Designing a nanobody against D-alanine–poly(phosphoribitol) ligase subunit 2

How does a protein grip a surface that is both greasy and charged? This site on D-alanine–poly(phosphoribitol) ligase subunit 2, from Actinomycetes, mixes exposed hydrocarbon with acidic side chains and polar backbone. Burying hydrocarbon is favorable, but burying a polar group costs energy unless something replaces the water it loses.

The target sequence is: MTDQHERTIEEITRFLTDALRRPIGPDDDYFALGLVDSLFALELVTYVEERFSLTVEVEDLDLDSFRTAHRLTAFVLGKTGSDEPTRIHADDH

Our binder, a nanobody, starts as: QLQLVESGGGLVQAGGSMRLSCAASRNSGIELIGWHRQAPGKQRELVAKIFFDVPLEADSVKGRFTISRDNTKNTVYLQMNSLKVEDTAVYYCAALTLTSTGTYWGQGTQVTVSS

All structures here are computed, and each outcome reflects a prediction about the interface, with no affinity measured. Numbering runs sequentially along each chain and follows no antibody scheme. Every mutation is made in the best binder so far, the working design.

What happens with Ile30→Val in the binding loop CDR1 and Thr99→Glu in CDR3, where neither original residue steadily touches the target? The pair is predicted to be about neutral, and we keep the starting design. Neither replacement finds a lasting contact, which probably explains the indifference.

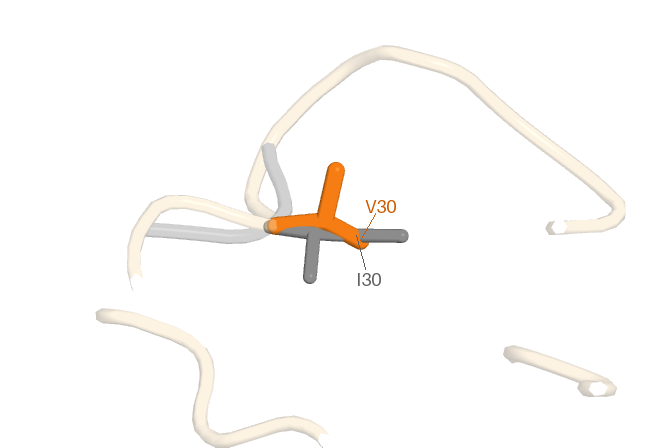
Ile30→Val, with the old side chain gray and the new one orange; target residues, blue in other close-ups, are too distant to appear. Each close-up shows one of several predicted models, with close polar atoms joined by dashes; the description keeps to bonds found in a majority of the models.

What about Glu31→Val with Ala58→Leu? The glutamate rests against target Leu63, and the alanine just grazes target Val58. Predicted affinity falls sharply. The mutant cannot be placed reliably on the target, so we have no contacts to tell us which mutation is responsible.

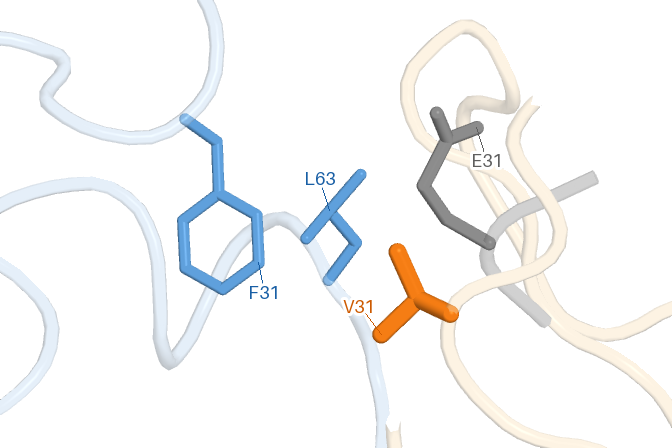
Binder Glu31→Val beside target Phe31 and Leu63.

In CDR2, binder Lys49 lies against target Val58 and Leu61 and hydrogen-bonds to the latter's backbone, while binder Asp53 hydrogen-bonds to target Ser38. How do Lys49→Trp and Asp53→Gln fare? They are predicted to be strongly deleterious, and no convincing complex emerges. Disturbing both hydrogen bonds while adding a bulky ring is a plausible cause.

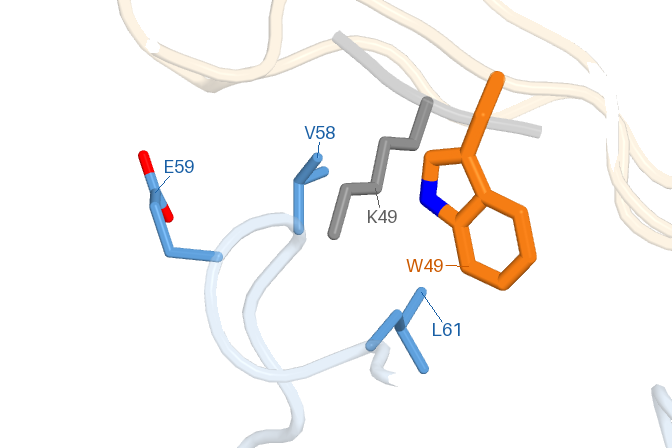
Binder Lys49→Trp with target Val58, Glu59 and Leu61.

Suppose we make Ala58→Trp and Thr97→Trp, where the old side chains only brush target Val58 and Leu63, respectively. What would you expect? This mutant is a far poorer predicted binder, with no dependable binding geometry. One or both positions may lack room for tryptophan.

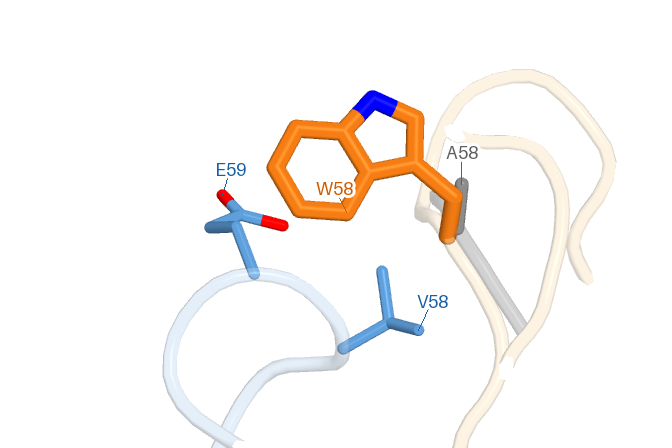
Binder Ala58→Trp, overlaid on the earlier pose, near target Val58 and Glu59.

What if two leucines become rings, through Leu32→Phe and Leu56→His? The first touches target Leu63, and the second nestles among target Val56, Glu57, Val58 and Leu61. Predicted affinity decreases greatly, and the nanobody's placement becomes uncertain. Polar histidine may suit that largely aliphatic patch badly, though the phenylalanine could also contribute.

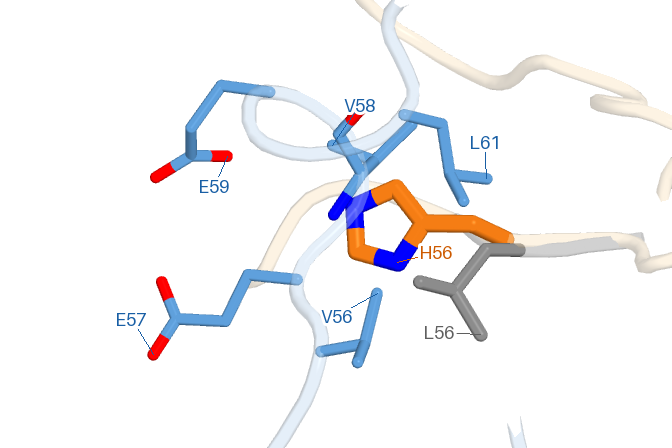
Binder Leu56→His, superimposed on the earlier pose, among target Val56, Glu57, Val58 and Leu61.

Binder Phe51 sits at the heart of the site, surrounded by target Phe31, Ala41, Val45, Leu61, Leu63 and Phe66. What does Phe51→Tyr do alongside Leu32→Arg, which replaces the leucine beside target Leu63? Predicted affinity falls steeply. No trustworthy arrangement is found, but bringing a hydroxyl and a charge to a greasy surface is likely to be costly.

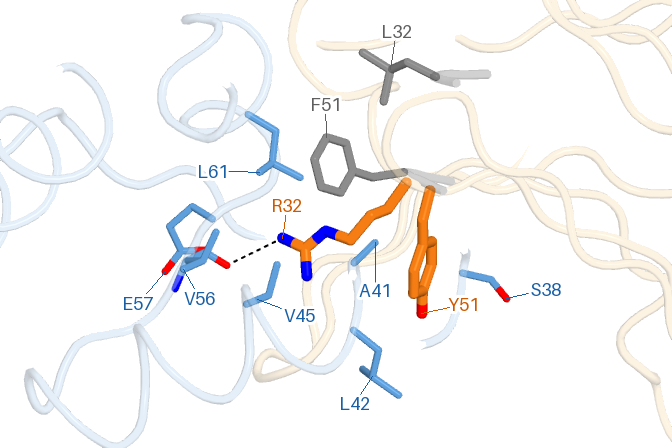
Binder Phe51→Tyr and Leu32→Arg, with target residues including Ala41, Val45 and Leu61.

Next door, binder Phe52 contacts target Phe31, Val36 and Ala41, and its backbone hydrogen-bonds to target Ser38. How does Phe52→Val fare with Leu56→His, again at the patch around target Val58? The result is a much poorer predicted binder with no settled position. Both mutants carrying this histidine suffer, which casts suspicion on it, although losing the aromatic ring may matter too.

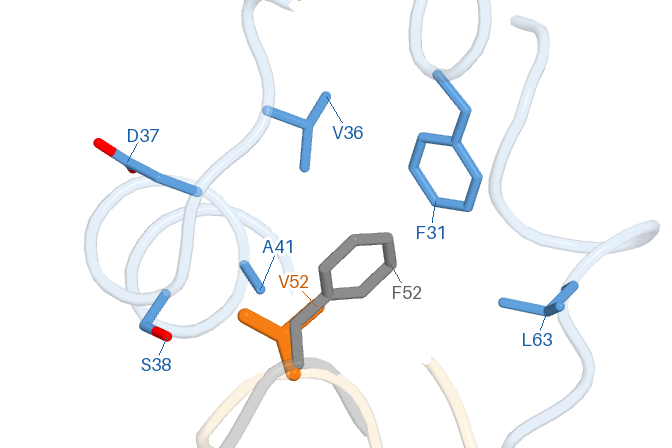
Binder Phe52→Val, laid onto the earlier pose, near target Phe31, Val36, Ser38 and Ala41.

And Lys49→Leu with Phe51→Trp, replacing both the lysine bonded to target Leu61 and the central phenylalanine? Predicted affinity decreases. Both new side chains keep their predecessors' neighbors, but leucine cannot supply the lysine's hydrogen bond. Binder Phe52 also loses its bond to target Ser38, and binder Val54 leaves target Ala41. The missing bonds, or crowding by the larger ring, could explain the decline.

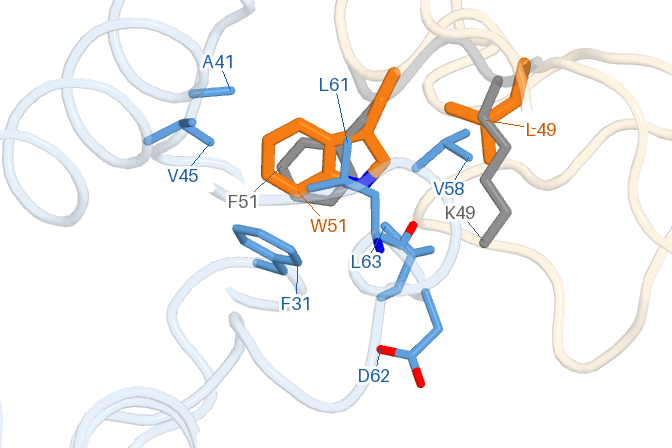
Binder Phe51→Trp and Lys49→Leu against target Phe31, Val45, Val58, Leu61 and Leu63.

What follows from Leu56→Ala and Leu98→Ser, which shorten one leucine by target Val58 and Leu61 and another by target Phe31 and Leu63? The combination is predicted to be highly deleterious, leaving the complex ill defined. Lost hydrophobic contact is a reasonable guess, but the two positions need not share the blame equally.

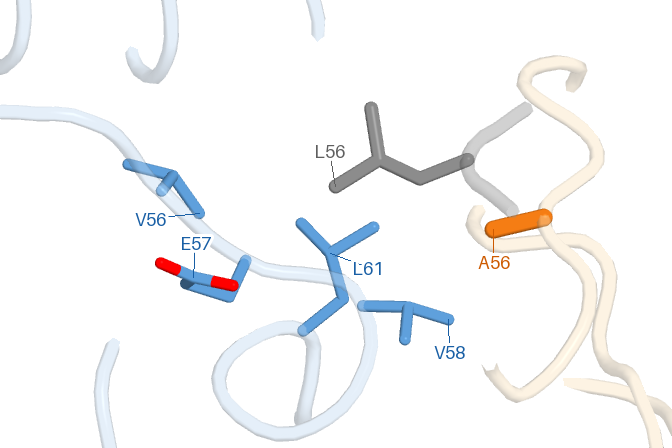
Binder Leu56→Ala beside target Val56, Glu57, Val58 and Leu61.

Now consider Phe52→Tyr, on the ring beside target Val36, with Val54→Lys, whose valine touches target Ala41 and Leu42. Which way does this go? Predicted affinity falls a long way, and the modelled docking is unreliable. A charge against that nonpolar stretch of helix seems the likelier culprit, though the mutations are not separated.

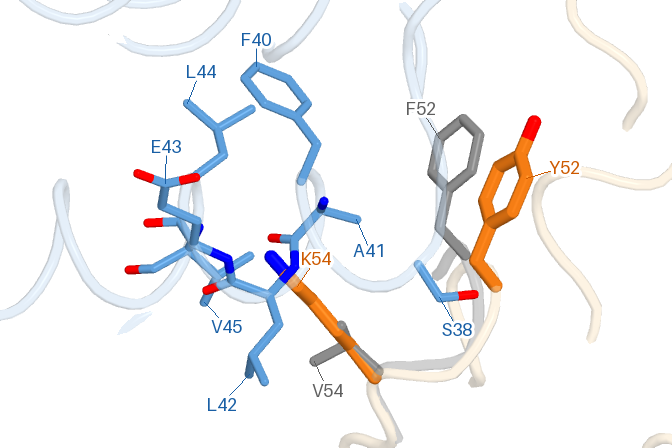
Binder Phe52→Tyr and Val54→Lys, overlaid on the earlier pose, with target Ser38, Ala41, Leu42 and Val45.

What of Pro55→Ala and Leu96→Gln? The proline has no steady partner on the target, and the leucine leans on target Leu63. Predicted affinity rises, and this mutant becomes the working design. Binder Gln96 still touches that leucine and adds hydrogen bonds to its backbone and to target Asp62. These bonds offer a likely explanation, although the alanine, itself out of contact, may help by relaxing CDR2.

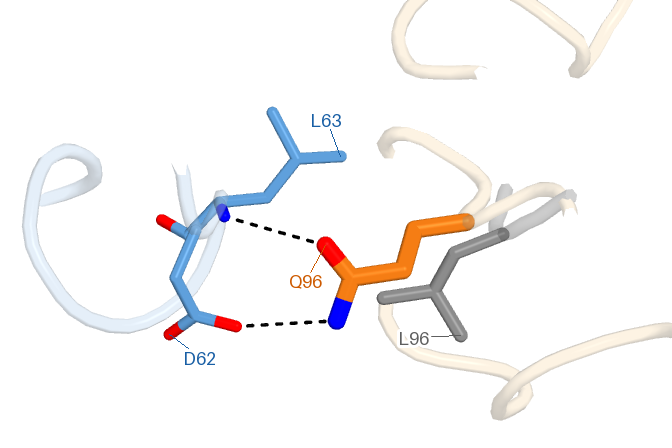
Binder Leu96→Gln with target Asp62 and Leu63.

In this design, binder Phe52 covers target Val36, Asp37, Ser38 and Ala41, while binder Ser100 scarcely reaches target Arg67. What do Phe52→Arg and Ser100→Asn bring? Predicted affinity decreases sharply. The nanobody shifts, and although the asparagine's backbone bonds to target Arg67, the new arginine holds no steady contact and binder Phe51 loses target Phe31. The ring at binder position 52 probably helps to seat the loop.

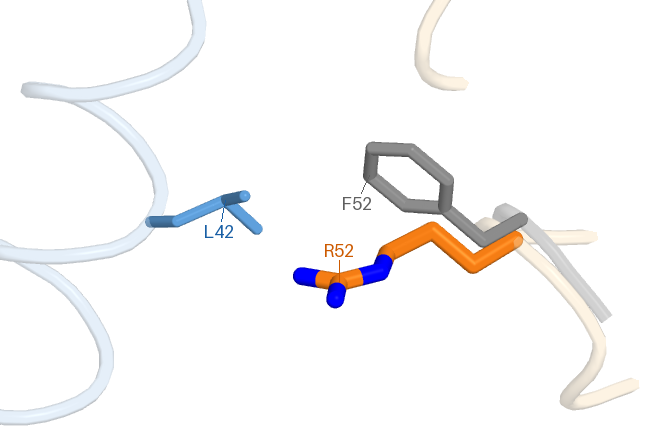
Binder Phe52→Arg near target Leu42, with the old binder laid onto the new pose.

How about Leu56→Ser, at the patch formed by target Val56, Glu57, Val58 and Leu61, with Thr99→Tyr, where the threonine makes no regular contact? The pair is predicted to be deleterious. The serine touches only target Val58 and bonds to its backbone, while the tyrosine stays unengaged. A new hydrogen bond apparently does not repay the lost packing here.

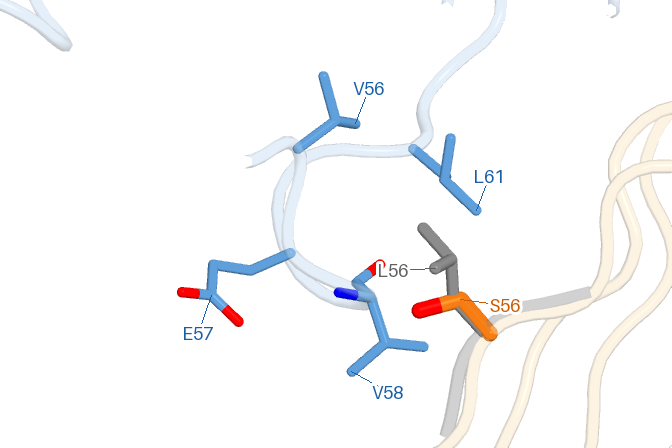
Binder Leu56→Ser among target Val56, Glu57, Val58 and Leu61.

Binder Phe51 and Leu98 both touch target Phe31 and Leu63, and the backbone of binder Leu98 bonds to target Arg67. What happens with Phe51→Arg and Leu98→Tyr? We get a far poorer predicted binder, for which no credible pose is found. The cost of burying arginine in the hydrophobic center is a likely reason, while the tyrosine's part is unknown.

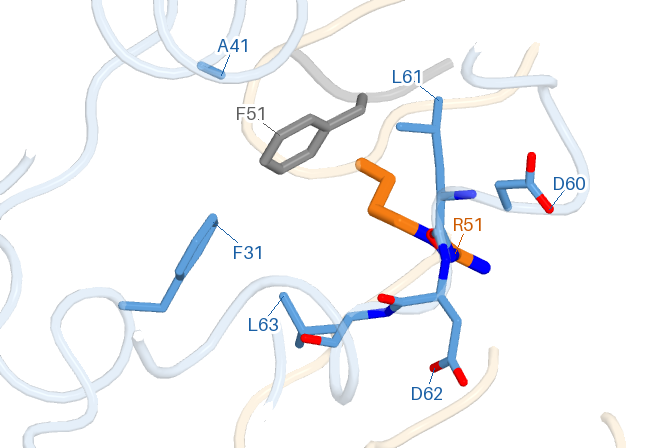
Binder Phe51→Arg with target Phe31, Ala41, Leu61 and Leu63.

Take the same two residues, with the same contacts, and make Phe51→Leu and Leu98→Ser. What now? Predicted affinity increases, and both mutations join the working design. Binder Leu51 touches target Phe31 and Leu61, and the serine retains target Phe31 and the backbone bond to target Arg67. Each has fewer neighbors than before, so their contacts alone do not explain the gain. Smaller side chains may let nearby residues settle, since binder Phe52 regains target Phe31 and binder Glu31 regains target Leu63. In hindsight, Leu56→Ala looks the more suspect half of its earlier pairing with this serine.

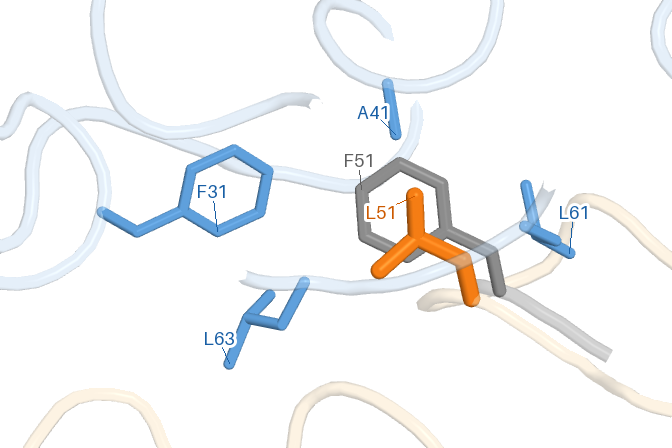
Binder Phe51→Leu with target Phe31, Ala41, Leu61 and Leu63.

Where do Phe52→Tyr and Leu56→Val take us? The phenylalanine now spans target Phe31, Val36, Asp37, Ser38 and Ala41, and the leucine meets target Val56, Val58 and Leu61. The pair is predicted to be beneficial, and we carry both forward. Tyrosine keeps the ring's contacts and adds a hydrogen bond to the backbone of target Val36, while valine sits against target Glu57, Val58 and Leu61. Gaining a bond while preserving nonpolar cover probably helps, and it suggests that Val54→Lys was the trouble when this tyrosine appeared before.

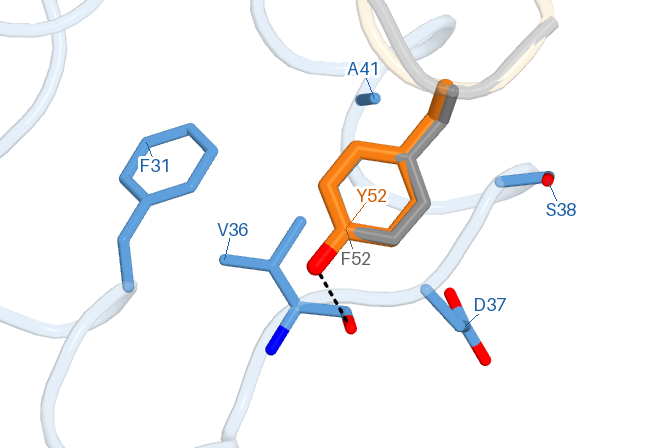
Binder Phe52→Tyr with target Phe31, Val36, Asp37, Ser38 and Ala41.

What is the effect of Asp53→Leu and Val54→Met, given that the aspartate bonds to target Ser38 and the valine touches target Ala41, Leu42 and Val45? Predicted affinity falls greatly. Methionine keeps the valine's partners, but leucine makes no lasting contact, and binder Glu31, Leu51 and Tyr52 all lose target Phe31. Removing the hydrogen bond, adding bulk, or both may disturb the fit nearby.

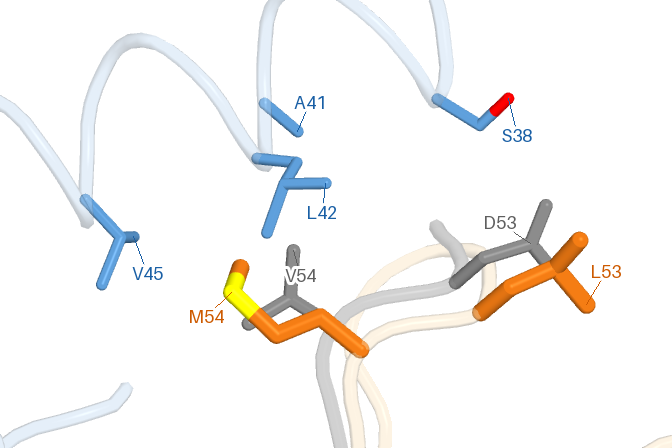
Binder Val54→Met and Asp53→Leu beside target Ser38, Ala41, Leu42 and Val45.

The best design overall therefore carries Phe51→Leu, Phe52→Tyr, Pro55→Ala, Leu56→Val, Leu96→Gln and Leu98→Ser. It is a far better predicted binder than the start, and its interface is modelled with confidence.

Its sequence is: QLQLVESGGGLVQAGGSMRLSCAASRNSGIELIGWHRQAPGKQRELVAKILYDVAVEADSVKGRFTISRDNTKNTVYLQMNSLKVEDTAVYYCAAQTSTSTGTYWGQGTQVTVSS

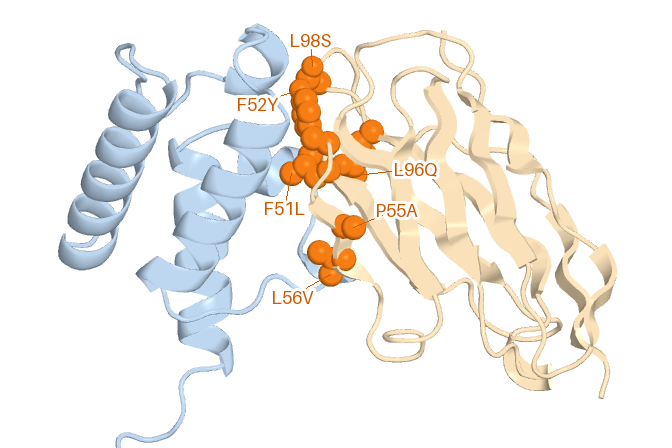
The whole final complex, with the target pale blue, the binder pale orange and the mutated side chains as orange spheres.

So what does this target want? The predictions favor a compact hydrophobic center supplied mainly by CDR2: leucine at binder position 51 against target Phe31 and Leu61, an aromatic ring at binder position 52, valine at 54, and valine or leucine at 56. Binder Leu32 and the framework residue Leu46 extend that cover, and a small serine serves at binder position 98.

Around this center, they favor hydrogen bonds that come with packing: binder Lys49 to the backbone of target Leu61, binder Tyr52 to the backbone of target Val36, binder Asp53 to target Ser38, and binder Gln96 to target Asp62 and the backbone of target Leu63.

They disfavor positive charge at binder positions 51, 52 and 54, polar or very small side chains at 56, extra bulk at 51 and 58, and giving up the hydrogen bonds at 49 and 53. Because every mutant changes two residues at once, each of these single-position preferences remains an inference.